The target is a substrate-binding domain-containing protein from Duodenibacillus.

Target sequence: MKNLLPLASGITATTSTSPQLLESLQKREIDLAFVTGAFSEVQGVARALIYEDDAVIVLPADLAAQKKGPWSWDDLRFCGLPLIRFVREGGGGRLNESFISTLGFDFPQRIEVDNDSTMLSLVEKGVGWALVVSSVFQQYPDDNGRLYVQRLPDAQLKHAIYLISREREMPETVEAVAAEARKIALKVA

Starting nanobody, numbered sequentially along the chain: QVQLQESGGGLVQAGGSLRLSCTTSGLENIFFYLSWFRQAPGEEREFVGAINLFKDKADYADSVKGRFTISRDNAKNTFYLQMNSLKTEDTAVYYCAASQTTGRRKPERYDYWGQGTQVTVSS

A model of the two together, with the target as the first chain:
Amino acid sequence: MKNLLPLASGITATTSTSPQLLESLQKREIDLAFVTGAFSEVQGVARALIYEDDAVIVLPADLAAQKKGPWSWDDLRFCGLPLIRFVREGGGGRLNESFISTLGFDFPQRIEVDNDSTMLSLVEKGVGWALVVSSVFQQYPDDNGRLYVQRLPDAQLKHAIYLISREREMPETVEAVAAEARKIALKVA
Amino acid sequence: QVQLQESGGGLVQAGGSLRLSCTTSGLENIFFYLSWFRQAPGEEREFVGAINLFKDKADYADSVKGRFTISRDNAKNTFYLQMNSLKTEDTAVYYCAASQTTGRRKPERYDYWGQGTQVTVSS
Repeated sequence: MKNLLPLASGITATTSTSPQLLESLQKREIDLAFVTGAFSEVQGVARALIYEDDAVIVLPADLAAQKKGPWSWDDLRFCGLPLIRFVREGGGGRLNESFISTLGFDFPQRIEVDNDSTMLSLVEKGVGWALVVSSVFQQYPDDNGRLYVQRLPDAQLKHAIYLISREREMPETVEAVAAEARKIALKVA
Repeated sequence: QVQLQESGGGLVQAGGSLRLSCTTSGLENIFFYLSWFRQAPGEEREFVGAINLFKDKADYADSVKGRFTISRDNAKNTFYLQMNSLKTEDTAVYYCAASQTTGRRKPERYDYWGQGTQVTVSS
């Protein structure tokens, strides 16, 4: 924020879901938004990629030790533990649920959480398994050895943050904000 | 079949530099951490440093911070430990290791190990 003040007459920030931010942008209630997901079918919106983070599966280490080799979707489907999900209102939750729907399986038991710390704690305790972005492991203690982490079986899912704006409006401001946001993303990634 | 092979060990005078290499095979899709450990005679294996498969941000033991640097060449499937300003207490067998579980500083969490390479720092 501080590095952007010379480029704008004023800054007002709000927080909402990615679909609501897109709607507000189109209604000219806001000028810029950071959103998860591409919304690539929407016309009149410019998108600048800020960063991408890979989704991984995470299991209790004790469960993972019961078989050799990488876990498949069928292994996860039939492992006896439920998939722990993010609440859909978070951007990551929406992307994960969209991806899960493409697998053609139903994971009927629902345990929902609203933050990474709770999700990882439940997996550590053997309550379930989860899809998380790999960067969560940078911020949380990594001294207990209770989690097994693996790439998605036969798939990739990236959680991406985009800066969105109305097409052809404020191009210099958009680029400056995007450049600054990319610098911040590199520091935390 | 997963294999790790260290090279580059040897005898070096205190204050000198040495670069260790770890060539990896069979790990392309399944590991989460790549790490260096070391073991002096009569001691337990000690964490030296690690990198995460998805990010190239390295973590180092306090005893080597600022002197040792970990890097990777994915095209060669090779993982490096650059050791500068070496001290006699750096004398040990150095191991590279790989894991799919958290606990990056704990040797018991690593599933795959190289055979080790001797580094001897003389005064």

All structures and binding changes described here are computational predictions, not experimental observations.

## Variant 1: G103I

What happens when G103, in the nanobody's CDR3, becomes isoleucine?

Result: Predicted affinity falls sharply. In the starting design, our first reference, the backbone of G103 hydrogen-bonds to target D142. The variant has no reliable docked structure, so its contacts cannot be read. Glycine fits tight spaces and unusual backbone angles, and a bulky, branched side chain may rule out either.

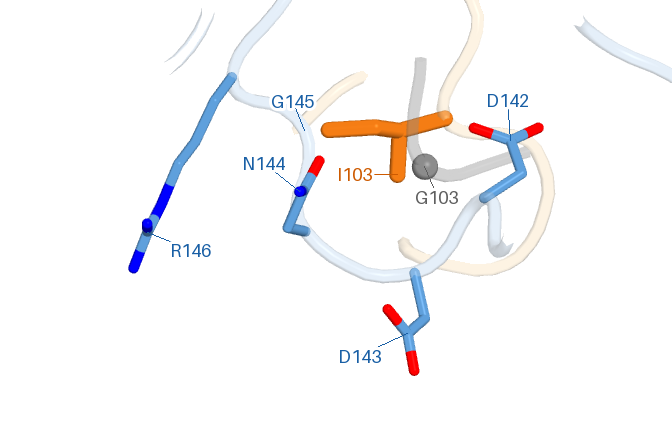
G103I laid onto the reference pose near target D142 to R146, with the old residue in gray, the new one in orange and the target in blue. In every panel, a dashed line is a polar contact in that particular model; the discussion ignores those that don't recur across predictions.

## Variant 2: F32Y and L53S

How does the binder respond to F32Y in CDR1 together with L53S in CDR2?

Result: The pair is strongly disfavored by the calculation. In the reference, F32 rests against target F137 and V149, while L53 only grazes target R151. The variant cannot be placed with confidence. A hydroxyl may be unwelcome on that nonpolar patch, but the serine could also be responsible.

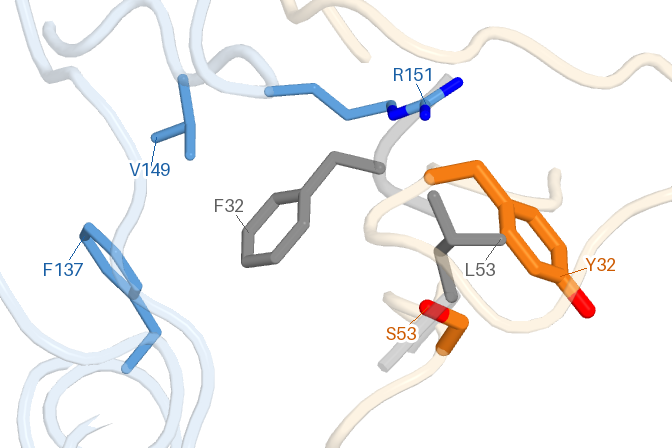
F32Y and L53S with target F137, V149 and R151.

## Variant 3: T102P

What does a proline do in place of T102 in CDR3?

Result: The modelled interface deteriorates badly. T102 normally packs against target F137 and L147, hydrogen-bonds to the backbone of R146 and L147, and pairs its own backbone with that of L147. No dependable pose emerges for the variant. Proline has neither a hydroxyl nor a backbone NH, so it probably cannot sustain this network.

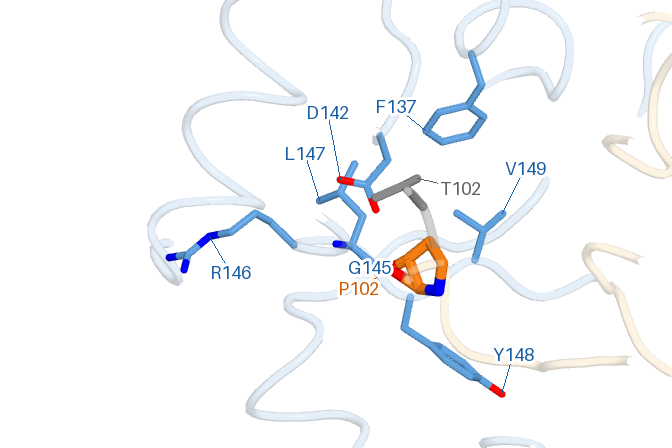
T102P with target F137, R146, L147 and their neighbors.

## Variant 4: F54E

What if CDR2 presents a glutamate instead of F54?

Result: F54E underperforms in silico by a wide margin. The reference's ring lies against target V56, S134 and R151, whereas the variant's position is uncertain. Glutamate could in principle pair with the arginine, but putting a charge against valine and giving up nonpolar surface likely costs more.

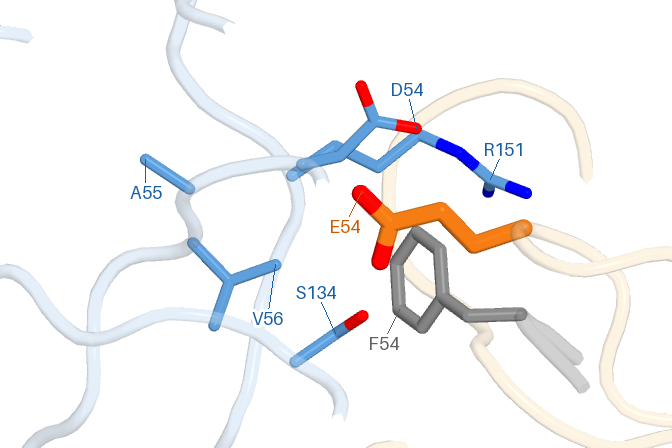
F54E with target D54, V56, S134 and R151.

## Variant 5: K55R

Does it matter whether CDR2 position 55 holds lysine or arginine?

Result: K55R is predicted to stabilize the complex. The lysine forms a salt bridge with target D53. Arginine keeps that bridge and also packs against target S134 and S135, so its broad, flat guanidinium group seems to add contact while preserving the charge. This variant becomes the reference.

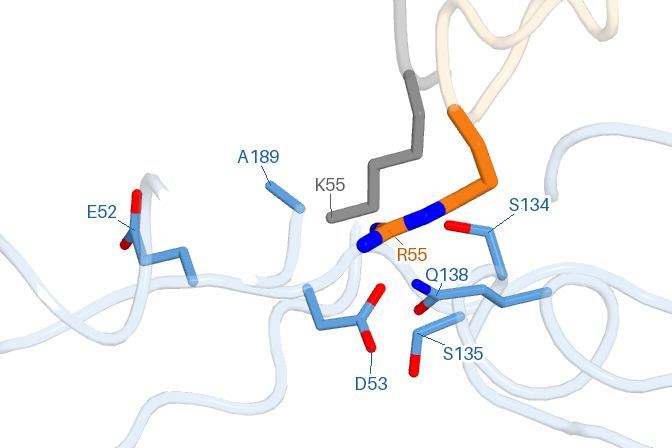
K55R with target D53, S134, S135 and Q138.

## Variant 6: N29S and F32A

What comes of shortening two CDR1 side chains through N29S and F32A?

Result: Predicted affinity drops steeply. In the reference, the N29 backbone hydrogen-bonds to target R151, and F32 covers target F137 and V149. The variant yields no trustworthy pose. Serine could still offer the backbone bond, which makes the missing ring the likelier cause, though the two mutations are not tested separately.

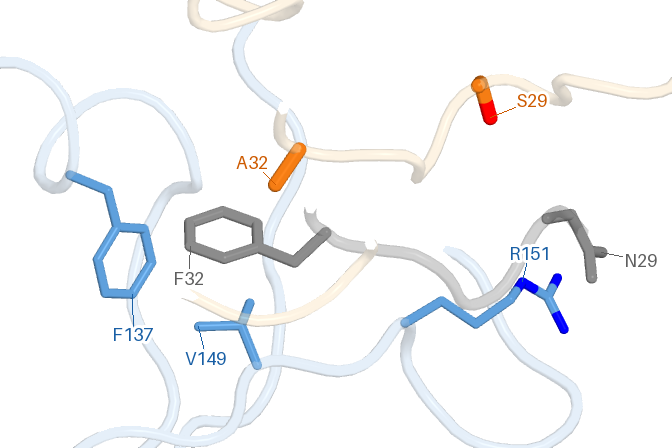
N29S and F32A with target F137, V149 and R151.

## Variant 7: Y33T

How does threonine compare with Y33 in CDR1?

Result: The calculation heavily disfavors Y33T. The tyrosine hydrogen-bonds to target D142, and without it the binder finds no convincing placement. Threonine also carries a hydroxyl, but holds it close to the backbone, probably too far from the aspartate.

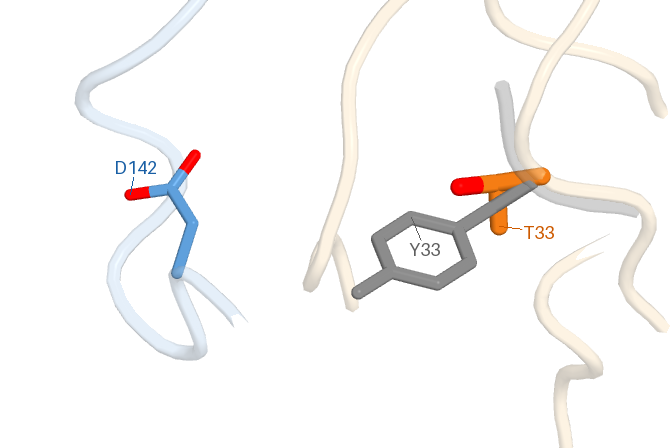
Y33T with target D142.

## Variant 8: F32Y and K106R

What is the effect of combining F32Y in CDR1 with K106R in CDR3?

Result: Together they are predicted to destabilize the complex severely. The reference has F32 on target F137 and V149, and K106 hydrogen-bonded to the backbone of target D143. The new contacts are unknown because the pose is unreliable. Both variants containing F32Y fare poorly, which casts suspicion on the hydroxyl, but each carries another mutation.

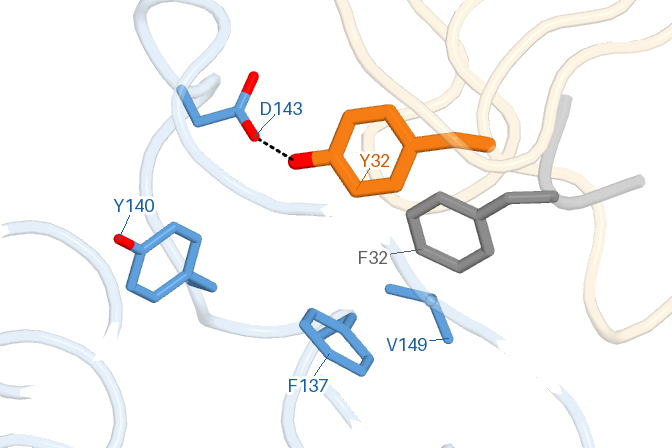
F32Y with target F137, Y140, D143 and V149.

## Variant 9: F54E

How does F54E behave now that its CDR2 neighbor is R55?

Result: Once more, the modelled interface deteriorates greatly. In this reference, F54 touches target V149 as well as V56, S134 and R151, and the glutamate version again has no credible pose. The same outcome in both backgrounds suggests that this partly nonpolar site is a poor home for an acid.

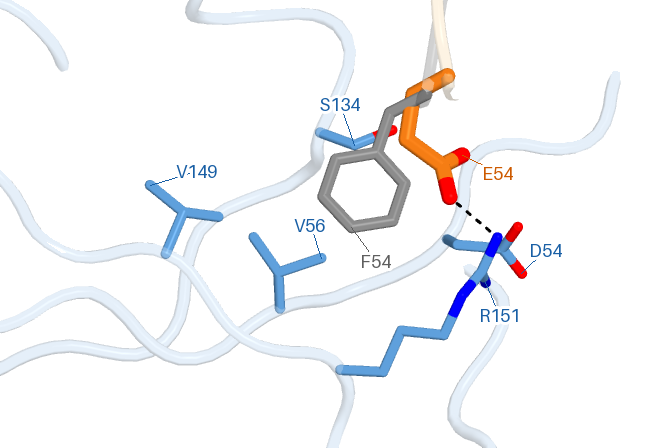
F54E with target V56, S134, V149 and R151.

## Variant 10: L34M and R104K

What follows from L34M in CDR1 alongside R104K in CDR3?

Result: Predicted affinity rises. Neither leucine nor methionine at 34 makes lasting contact with the target. K104 keeps the arginine's backbone hydrogen bond and packing with target D142 but lacks its salt bridge, and binder F54 loses touch with target S134. These contacts do not explain the gain, and neither mutation can be credited alone. Both carry forward into the new reference.

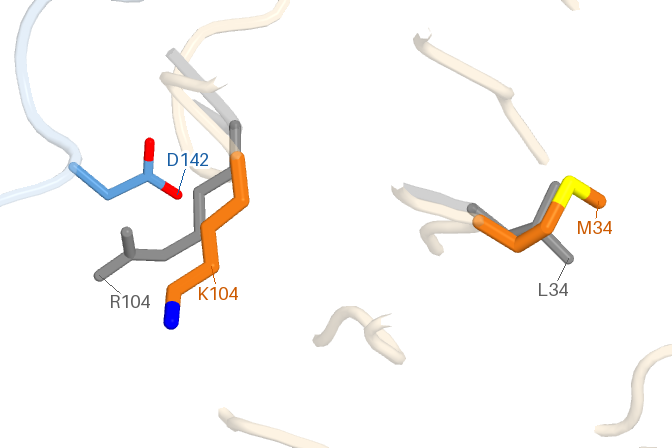
R104K and L34M with target D142.

## Variant 11: K106H

What happens with histidine in place of K106 in CDR3?

Result: The variant markedly underperforms the reference in silico. Like the lysine, H106 packs against target D143 and hydrogen-bonds to its backbone, and binder F54 even regains target S134. The contacts therefore leave the loss unexplained. One possibility is charge, since histidine is mostly neutral and target D142 and D143 are acidic.

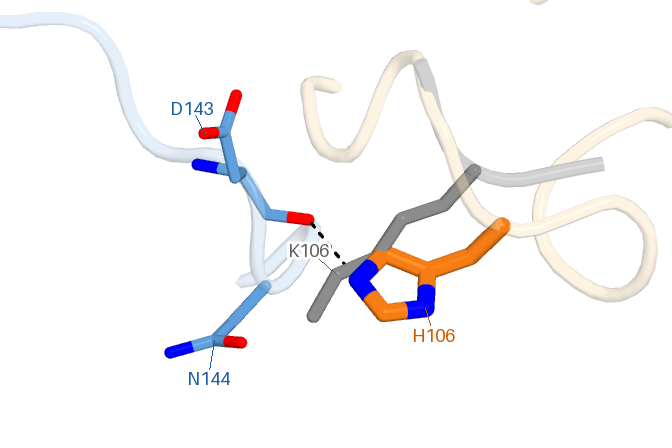
K106H with target D143 and N144.

## Variant 12: G103P

How does CDR3 respond when G103 becomes proline?

Result: G103P is predicted to be strongly destabilizing. Glycine's backbone hydrogen-bonds to target D142, while the proline variant cannot be docked reliably. Proline removes the backbone NH and restricts the loop's shape. Taken with G103I, this suggests that the position needs glycine's small size or flexibility.

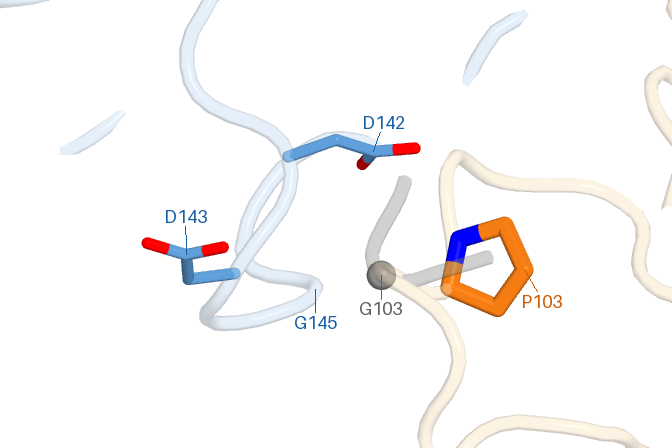
G103P laid onto the reference pose, with target D142, D143 and G145.

## Variant 13: T101Y

What does a tyrosine do at CDR3 position 101, currently threonine?

Result: The modelled interface improves. T101 packs against target L147 and Y148. Tyrosine gives up L147, keeps Y148 and reaches A61 and A64 on a target helix, whose small nonpolar side chains plausibly offer the ring a resting place. Elsewhere, binder K104 gains a salt bridge with target D142, and binder R109 loses a hydrogen bond to the target's N144 backbone. T101Y joins the reference.

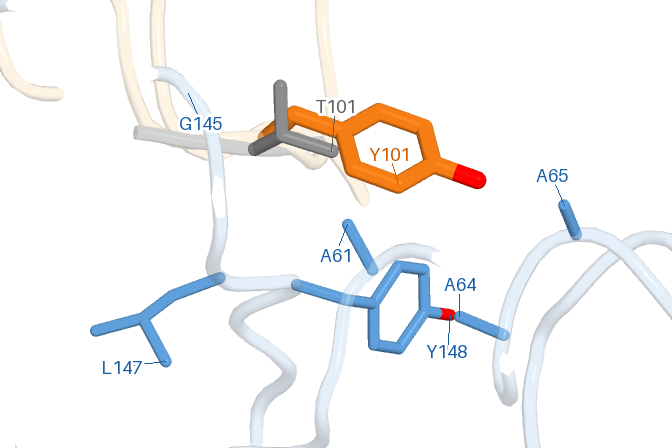
T101Y with target A61, A64, L147 and Y148.

## Variant 14: T102I and R109I

What if CDR3 takes isoleucine at both T102 and R109?

Result: Computed affinity suffers a large fall. I102 keeps the packing on target F137, Y140 and L147 and the backbone pairing with L147, and adds V149. However, threonine's side-chain hydrogen bonds to the R146 and L147 backbone disappear. I109 merely brushes target G145, where arginine both packed and hydrogen-bonded.

The effects spread: binder Y33 lets go of target D142, and binder D59 ends up near that like-charged residue. Added nonpolar contact apparently cannot replace the polar network, although the blame cannot be divided between the mutations.

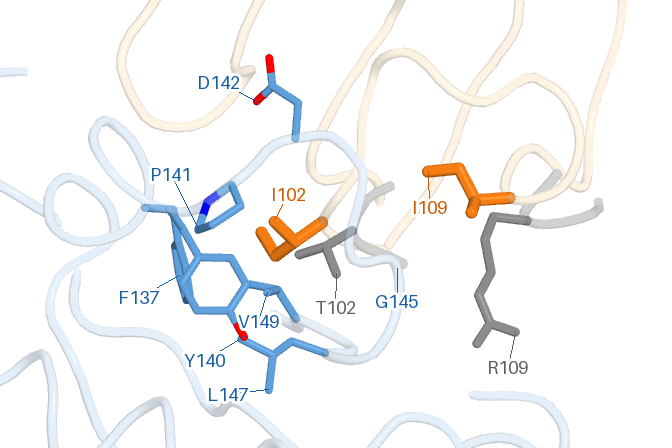
T102I and R109I with target F137, Y140, G145, L147 and V149.

## Variant 15: F54I and K57N

How do F54I and K57N, both in CDR2, affect the complex?

Result: Predicted affinity is essentially unchanged, and the reference stays. I54 holds on to target V56 and R151 but loses the ring's contacts with V149 and Q150. N57 gives up lysine's hydrogen bond to the target's A189 backbone and hardly reaches Q138. Among other shifts, binder I30 meets target P70 and binder R55 hydrogen-bonds to target S134, which may compensate. Position 54 appears to accept a nonpolar side chain without a ring, at least in this pairing.

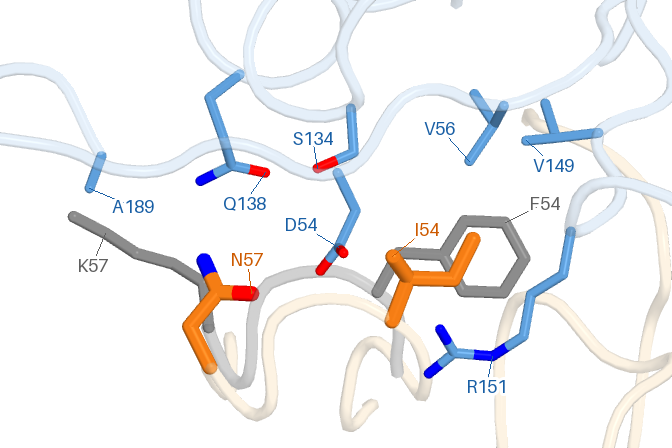
F54I and K57N with target V56, Q138, V149, R151 and A189.

## Variant 16: Y33F and L53K

What results from Y33F in CDR1 plus L53K in CDR2?

Result: The calculation disfavors this pair strongly. Y33 packs against and hydrogen-bonds to target D142, and the L53 backbone bonds to target R151. Neither replacement keeps a stable contact. Binder G103 and K104 also lose their backbone bonds to D142, and binder F54 leaves R151. Together with Y33T, this hints that both tyrosine's reach and its hydroxyl matter, though a lysine near the positive R151 could also be costly.

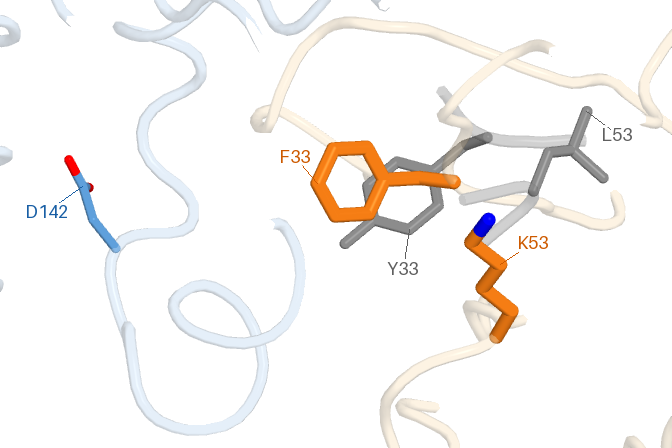
Y33F and L53K with target D142.

## Variant 17: K57S

What happens when K57 in CDR2 is shortened to serine?

Result: The variant performs about as well as the reference in silico and is not carried forward. Serine loses the hydrogen bond to the target's A189 backbone and makes no lasting contact instead. Binder K104's salt bridge with target D142 also lapses. As in variant 15, the bond to A189 seems dispensable.

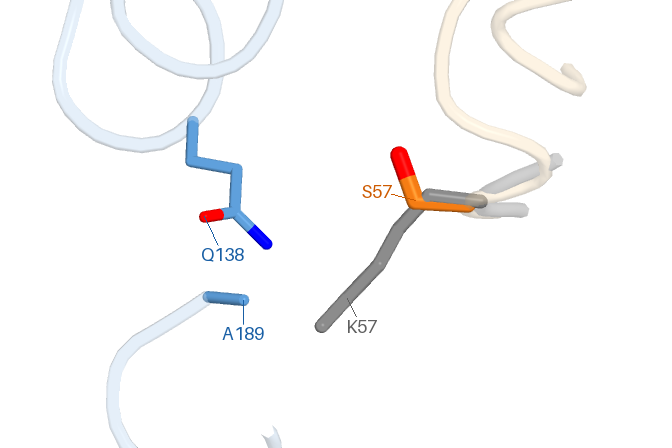
K57S with target Q138 and A189.

## What the predictions favor

The best design is variant 13, which carries L34M, K55R, T101Y and R104K. Its modelled interface is confident and far outperforms the starting design in silico.

Final sequence: QVQLQESGGGLVQAGGSLRLSCTTSGLENIFFYMSWFRQAPGEEREFVGAINLFRDKADYADSVKGRFTISRDNAKNTFYLQMNSLKTEDTAVYYCAASQYTGKRKPERYDYWGQGTQVTVSS

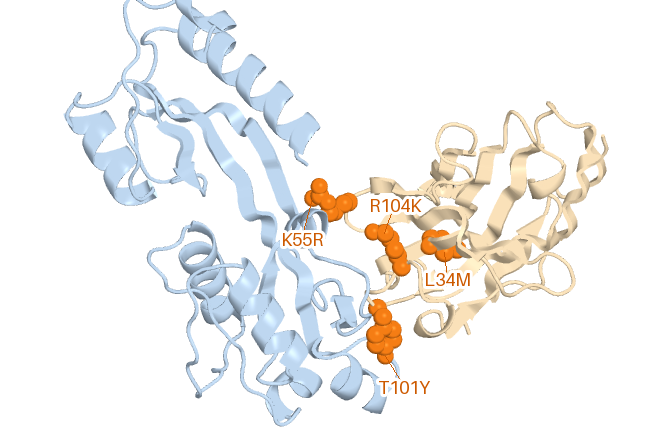
The whole final complex, with the target in pale blue, the binder in pale orange and the side chains that differ from the start as orange spheres.

The predictions favor a CDR3 that follows the target's backbone, with Q100 pairing with target V149 and T102 with target L147. Threonine suits binder position 102, probably because it both packs and hydrogen-bonds, while tyrosine at 101 extends the interface to target A61 and A64.

Around target D142 and its acidic loop, the calculation prefers the binder's tyrosine at 33, glycine at 103 and lysine at 106. Lysine at 104 is supported only together with M34, and R109 is worth keeping, though it was never changed alone.

Nonpolar binder residues suit the remaining patches: F32 on target F137 and V149, on evidence from paired mutations only, and phenylalanine or perhaps isoleucine at 54 on target V56. Arginine is favored at binder position 55, where it finally packs against target S134, S135 and Q138 without the earlier salt bridge. Position 57 looks tolerant.

On the binder, the predictions argue against proline at 102 or 103, bulk at 103, glutamate at 54, histidine at 106, and mutations that give up the hydrogen bonds of Y33 and T102.